The target is a DUF6966 domain-containing protein from Arthrobacter: MGKLKWRVLFPWRGNSRARRRVELMTDLSQLNRLLDDCDVRHWPSWASQGLVLLESDEPRGLSHIRRAYGGMGSLNDVILSVRNGHRLAVEDEKAVNDQFRALCSLVYDHTVWLQEDLEGMRLR

The starting nanobody, numbered sequentially along its chain, is: EVQLVESGGGLVQTGDSLRLSCAASGSISGVNFMAWFRQAPGKQRELVARVSRNGNTFYADFAKVRFTISRDTAKQTVYLQMSSLRPEDTAVYYCAVFLLPRFYWGQGTQVTVSS

Predicted structure:
């Protein structure tokens, strides 16, 4: 049964890959801006490095991005707040965190999809 | 629509300093960051340094000590000050900006460092 079946079962994957990549770069760019504007440490540089790697060495870019999810001090543990030293209005904290979590989810989903696509190609 | 024009490249000797400039036309107020890349013959293009819209910088390991990125927001210009140049710094240096959803690139400027 092997992973070669994946391409046969989903023939549009090759065509939709470019769209997924654009969506990933778009969502990661918005995440980078949000974190940078909130004066978050570390994570804006991580996001911009991801954009650089996606442009120059996509497999490394995907690994770089995915490594931020899970484990101690992961991206998922970040809470944007004035109390944590971030730049935002207190009244905006809920909305900004809701957008932050949505962007993190979109970035993760696209990253996993693209990595699985690469794995399918390797099995041939 | 953004156009980037690099200048300041040339032939220099080992140990020299050189300042590269990159001027942007069109609005770049919305960019995520501006960056310098380089590409040596037969090698992949690599990041040298980047600076975010808020002024935060990042450097590749080879550049941390010897190179400084800066920007003049009023002139829409980014600079790369390079010091203690070595033959292995010989490359075409490219200015780039990331403006959602893509990178915009300059034409590149050649830096050649002789022994």

All structures and binding outcomes here are computed predictions, and none has been measured.

## Trial 1: positions 32 and 103

What happens with N32->H in CDR1 and F103->W in CDR3? The variant ranks lower than its parent, the best design so far. Binder N32 hydrogen-bonds to target S29 and N32, while F103 rests against target L51, V52 and E55. The larger rings may fit poorly, but the variant cannot be placed reliably on the target, and neither substitution can be singled out.

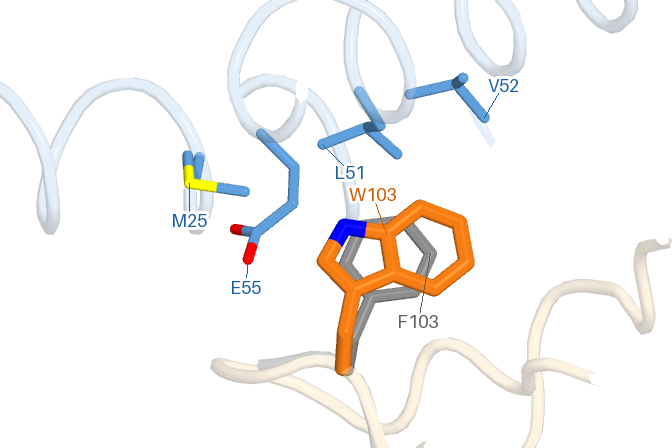
F103->W near target M25, L51, V52 and E55, with the old side chain gray, the new one orange and target residues blue. Each close-up shows one of several predicted models, with close polar atoms joined by dashes; the text follows the consensus of the predictions, so the two can differ.

## Trial 2: positions 31, 33 and 103

How do V31->I and F33->N in CDR1 fare with F103->L? They give a poorer predicted binder, with an uncertain pose. V31 only grazes target R33, but F33 and F103 both cover target L51 and V52. Removing two aromatic rings from this hydrophobic patch is a plausible cost.

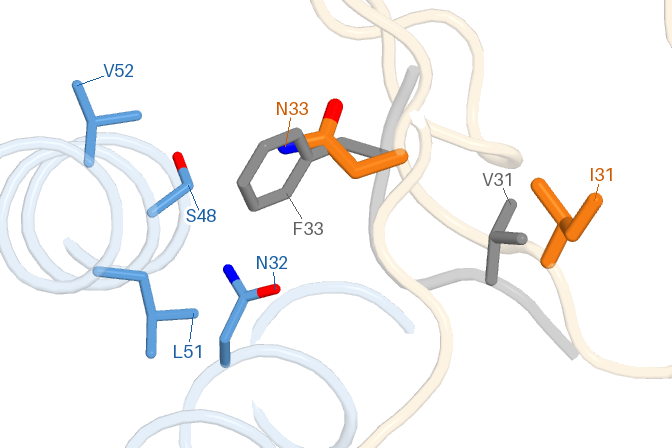
F33->N and V31->I, overlaid on the parent's pose, with target N32, S48, L51 and V52.

## Trial 3: positions 33 and 54

What about F33->L with N54->P in CDR2? The result is a predicted loss. Leucine offers less surface than phenylalanine, and proline cannot reproduce the hydrogen bonds from N54 to target D36. Either could matter, and no dependable pose emerges to separate them.

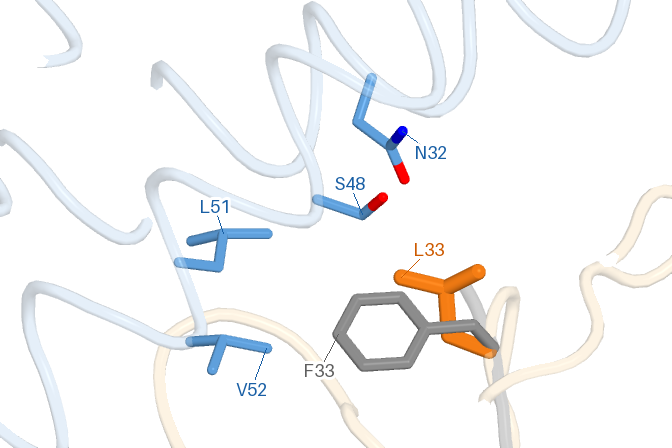
F33->L on the parent's pose, beside target N32, S48, L51 and V52.

## Trial 4: positions 54 and 58

How does CDR2 respond to N54->D and F58->L? The design ranks lower and has no well-defined binding position. Aspartate would bring negative charge toward target D36 and D37, so repulsion is possible. F58 only brushes target S45 and Q49, though its replacement may also contribute.

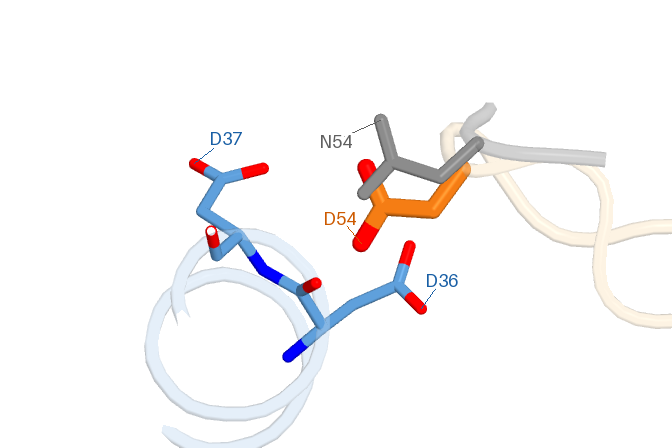
N54->D on the parent's pose, near target D36 and D37.

## Trial 5: positions 33 and 54

What do two serines, F33->S and N54->S, do? They are predicted to diminish binding. The short side chains probably cannot fill the space against target L51 and V52 or reach D36 as well, although the pose is too uncertain to check.

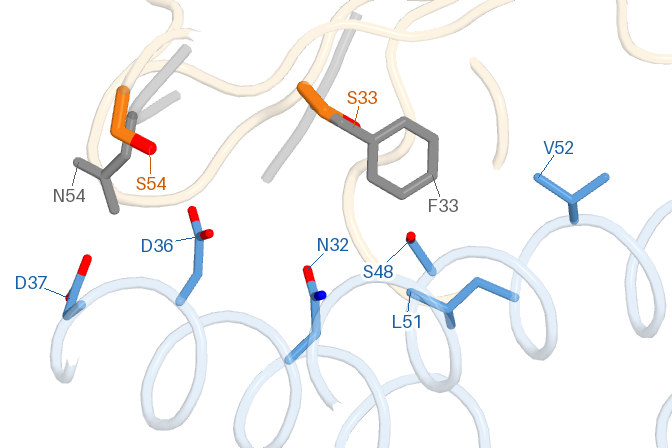
F33->S and N54->S on the parent's pose, with target N32, D36, D37, S48, L51 and V52.

## Trial 6: position 33

What is the effect of F33->Y alone? It ranks lower, again without a reliable pose. The ring that meets target S48, L51 and V52 is retained, with just a hydroxyl added. This suggests a snug site with little tolerance for a polar tip.

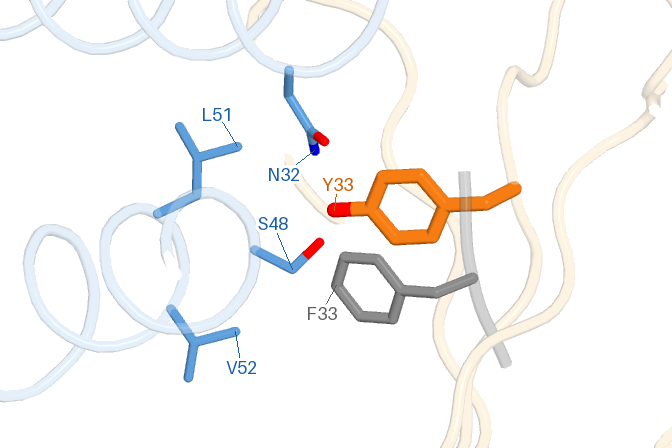
F33->Y beside target N32, S48, L51 and V52.

## Trial 7: position 54

How does N54->R compare? It is a far better predicted binder and becomes the parent. Arginine keeps the hydrogen bond to the backbone of target D36, gives up the one to its side chain, and lies against target D36, D37 and R87. Its reach and positive charge probably suit this acidic region, despite the like charge of R87.

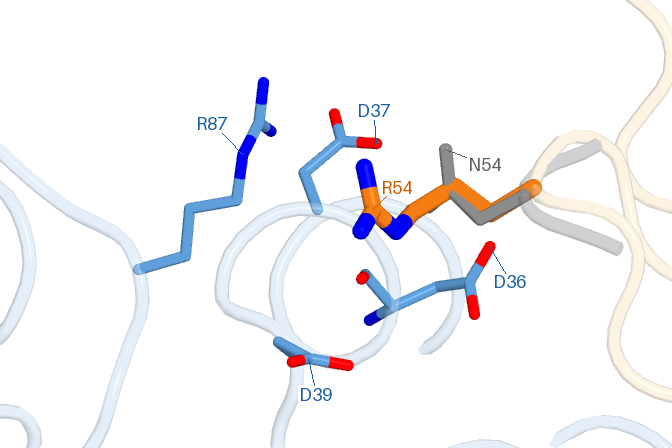
N54->R among target D36, D37, D39 and R87.

## Trial 8: positions 32, 50 and 98

What follows from N32->D, R50->K in CDR2 and F98->V in CDR3? Together they bring a predicted loss. Binder D32 trades the hydrogen bonds to target S29 and N32 for a salt bridge with target R33. K50 still touches target S48 but loses arginine's hydrogen bonds to S45 and Q49, while V98 lacks the ring's contacts with target M25, S29 and L51. These losses may outweigh the bridge and some new packing by binder F58 and L100.

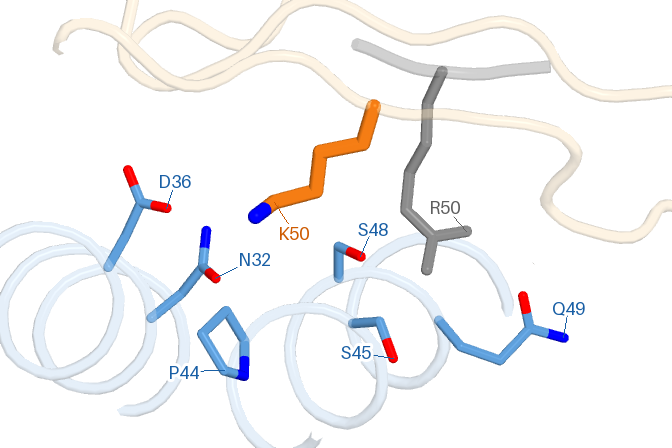
R50->K with target N32, D36, P44, S45, S48 and Q49.

## Trial 9: positions 32 and 53

How does N32->D fare alongside R53->Y in CDR2? This pair ranks far lower, and its placement on the target is unresolved. Tyrosine cannot keep the salt bridge from R53 to target D37, and position 32 changes its hydrogen-bonding chemistry at the same time.

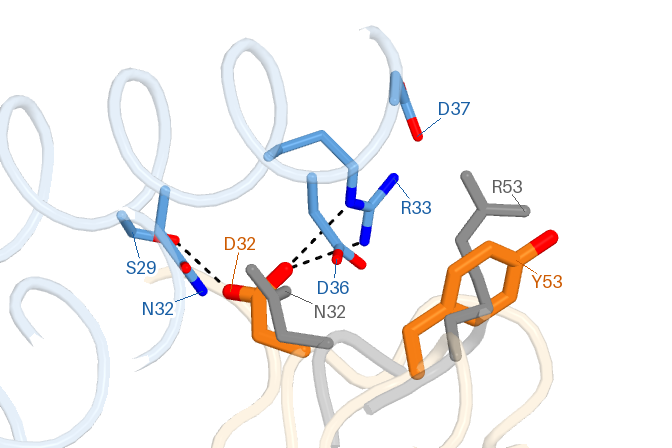
N32->D and R53->Y near target S29, N32, R33, D36 and D37.

## Trial 10: position 53

What does R53->Y do by itself? It is predicted to diminish binding, though less than the previous pair. Tyrosine lies against target R33 and hydrogen-bonds to it, removing a close approach of like charges. The salt bridge to target D37 disappears, however, and seems to be worth more.

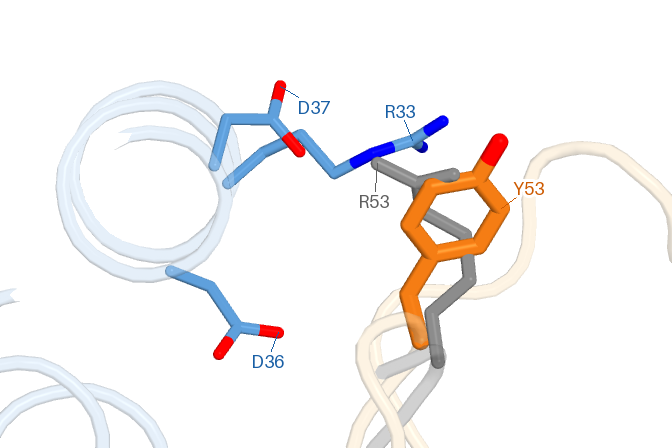
R53->Y beside target R33, D36 and D37.

## Trial 11: positions 53 and 100

What about R53->W with L100->M in CDR3? The design is a poorer predicted binder. Tryptophan contacts target R33 and hydrogen-bonds to D37, and methionine adds target S29 to leucine's contact with T26. Binder R50 gains a hydrogen bond to target S48, while binder N32 loses one to target S29. As with tyrosine, the missing charge at 53 may be the cost.

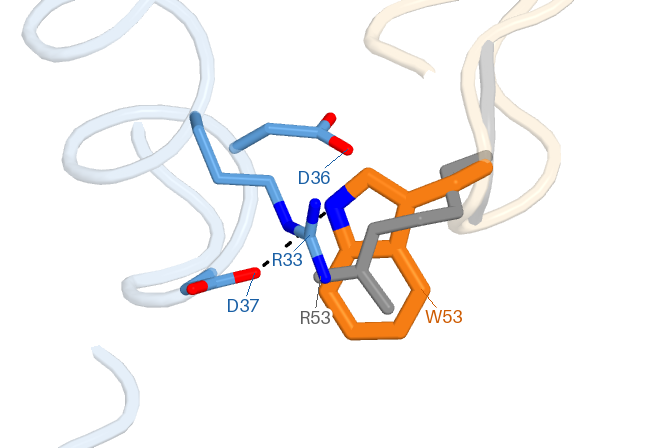
R53->W beside target R33, D36 and D37.

## Trial 12: positions 31, 32 and 58

What comes of combining V31->L, N32->D and F58->N? They produce a large predicted gain, and all three are carried forward. D32 forms the salt bridge with target R33, L31 makes no lasting contact, and N58 skims target H42, P44 and S45.

The nanobody also shifts. Framework Q44 now meets target L53, and framework R45 touches target V52 and makes a backbone hydrogen bond to Q49. Binder G30 loses its bond to target R33, F33 leaves target V52, and R50 loses its bond to the target S45 backbone. Since N32->D also appears in two lower-ranked variants, the gain can be assigned only to the combination.

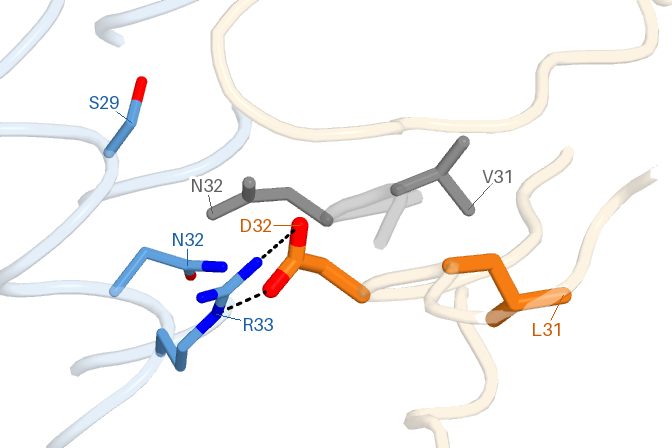
N32->D and V31->L with target S29, N32 and R33.

## Trial 13: positions 57 and 100

What do T57->L in CDR2 and L100->G do? The variant ranks higher and becomes the parent. Neither residue at 57 makes steady contact, and glycine gives up leucine's packing on target S29 and Q30, only grazing S29. Yet binder P101 now reaches target M25, and F33 meets target N32. Less bulk may let CDR3 settle differently, although the two substitutions are not tested apart.

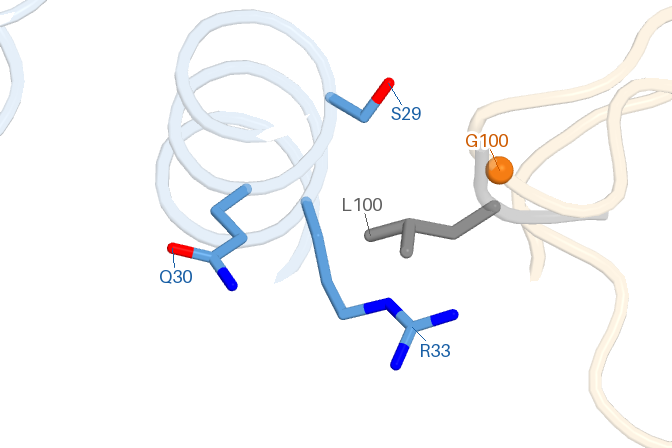
L100->G near target S29, Q30 and R33.

## Trial 14: positions 33 and 52

How does F33->L fare with S52->L in CDR2? The pair is predicted to diminish binding sharply. L33 keeps contact with target S48 but loses target N32, and L52 lies against target P44 and S48 where serine met D36. The pose shifts, adding a few contacts but breaking those of framework Q44 and R45 with target L53, Q49 and V52. The bulkier residue at 52 may help displace the nanobody.

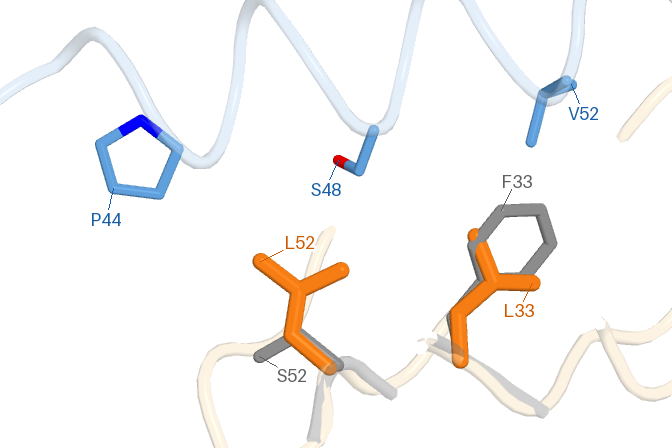
F33->L and S52->L, with the parent overlaid on the new pose, near target P44, S48 and V52.

## Trial 15: positions 52, 56 and 58

What happens when CDR2 takes S52->K, N56->K and N58->T? It yields a far poorer predicted binder with no trustworthy pose. In the parent, S52 sits against target D36, N56 hydrogen-bonds to target D39, and N58 makes only glancing contacts. Lysines might seem suited to these aspartates, but may be too long for the space.

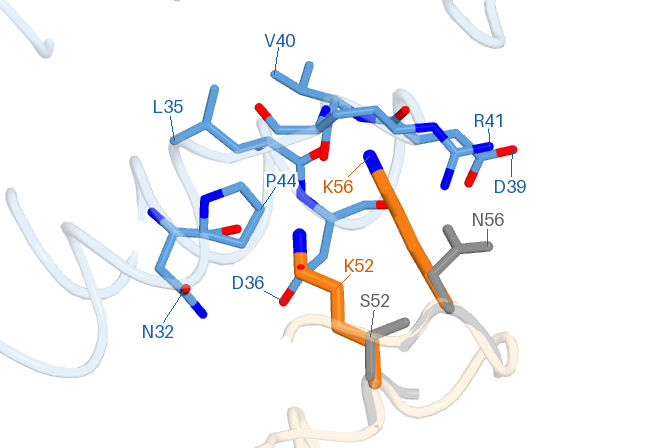
S52->K and N56->K on the parent's pose, with target N32, L35, D36, D39, V40, R41 and P44.

## Trial 16: positions 32, 33 and 50

What is the effect of D32->S, F33->V and R50->E? The predicted loss is large, and the complex is poorly defined. Serine cannot form the salt bridge to target R33, and valine lacks the ring that meets target N32 and S48. R50 bridges to target D36 in the parent, so glutamate would probably turn attraction into repulsion.

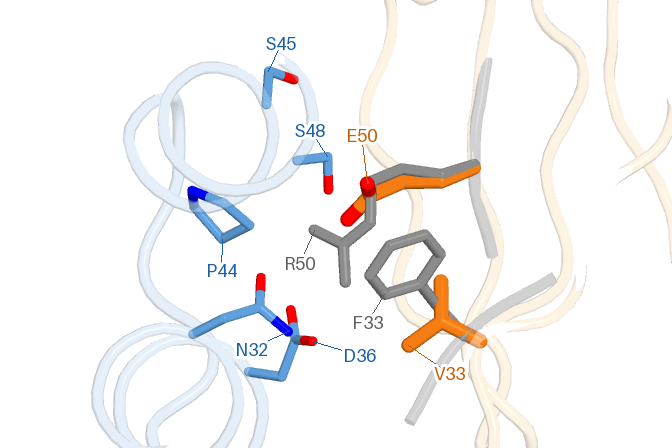
R50->E and F33->V on the parent's pose, with target N32, D36, P44, S45 and S48.

## Trial 17: positions 98 and 101

How does CDR3 take F98->L and P101->L? The design ranks far lower. L98 only brushes target S29 and L51, which phenylalanine covers, and L101 contacts target T26 instead of M25. Binder F103 also loses target E55. A smaller side chain at 98 and the loss of proline's rigidity may together loosen the loop's fit.

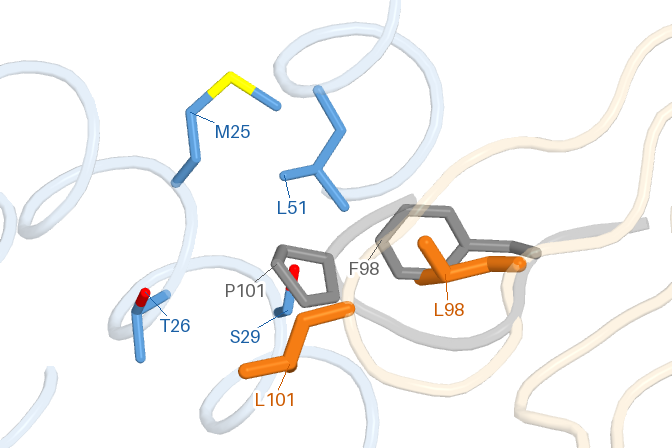
P101->L and F98->L with target M25, T26, S29 and L51.

## Trial 18: positions 54 and 98

What do R54->D and F98->Y bring? The outcome is a predicted loss. In the parent's pose, R54 forms a salt bridge with target D39. Aspartate bridges to target R87 instead, but sits close to the negative target D37. Y98 keeps the ring's packing and adds a hydrogen bond to target S29, and binder F37, R50 and N56 gain contacts. Charge reversal at 54 is therefore the likelier cause, though it is not isolated.

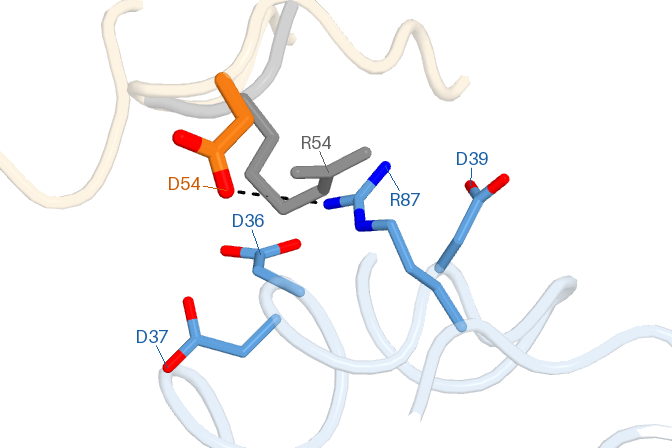
R54->D among target D36, D37, D39 and R87.

## Trial 19: positions 54, 100 and 101

What results from R54->N, G100->L and P101->L? The variant is a much poorer predicted binder. N54 hydrogen-bonds to target D37 but cannot replace the bridge to D39. L100 finds no steady contact, and L101 only skims target M25, T26 and S29. Binder N56 swaps target D39 for the D36 backbone and N58 gains target P44, while F33 and R45 lose packing. Changes in both loops may contribute.

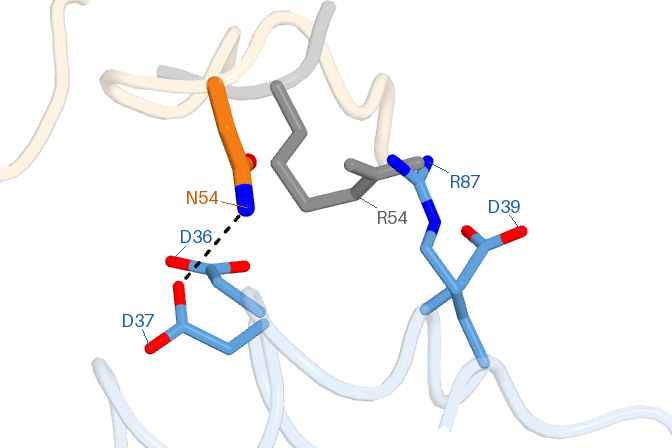
R54->N among target D36, D37, D39 and R87.

## What the target wants

The best design comes from trial 13 and carries V31->L, N32->D, N54->R, T57->L, F58->N and L100->G. It ranks far higher than the start, with a confidently predicted interface: EVQLVESGGGLVQTGDSLRLSCAASGSISGLDFMAWFRQAPGKQRELVARVSRRGNLNYADFAKVRFTISRDTAKQTVYLQMSSLRPEDTAVYYCAVFLGPRFYWGQGTQVTVSS

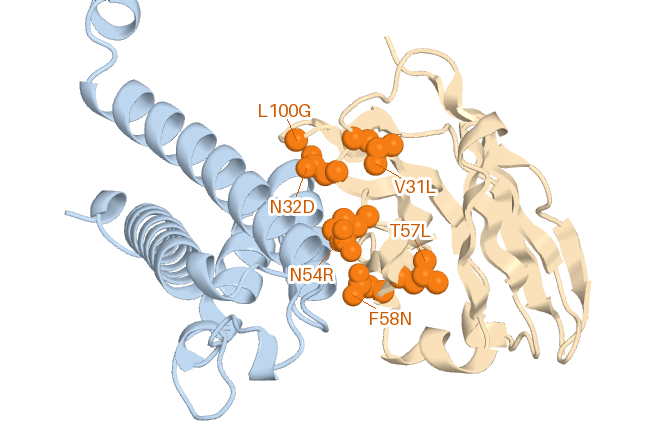
The final complex, with the target pale blue, the binder pale orange and side chains that differ from the start as orange spheres.

The predictions favor arginines at binder positions 50, 53 and 54, paired with target D36, D37 and D39 respectively. Single substitutions support this at 53 and 54, despite nearby target arginines. In the final pose, binder D32 complements target R33, small S52 fits against target D36, and N56 hydrogen-bonds to target D39.

They also favor phenylalanine at 33, against target N32 and S48, and at 98 and 103, around target L51. Binder P101 meets target M25, with glycine beside it at 100. Framework F37, Q44, R45, L47 and W105 extend the interface along the target helix from S45 to E55.

The predictions argue against acidic residues at 50 or 54, aromatics at 53, bulk at 52, smaller side chains at 98, and replacing F33 or P101. Most of these warnings rest on combined substitutions, so they are less certain than those against F33->Y and R53->Y, each of which ranks lower alone.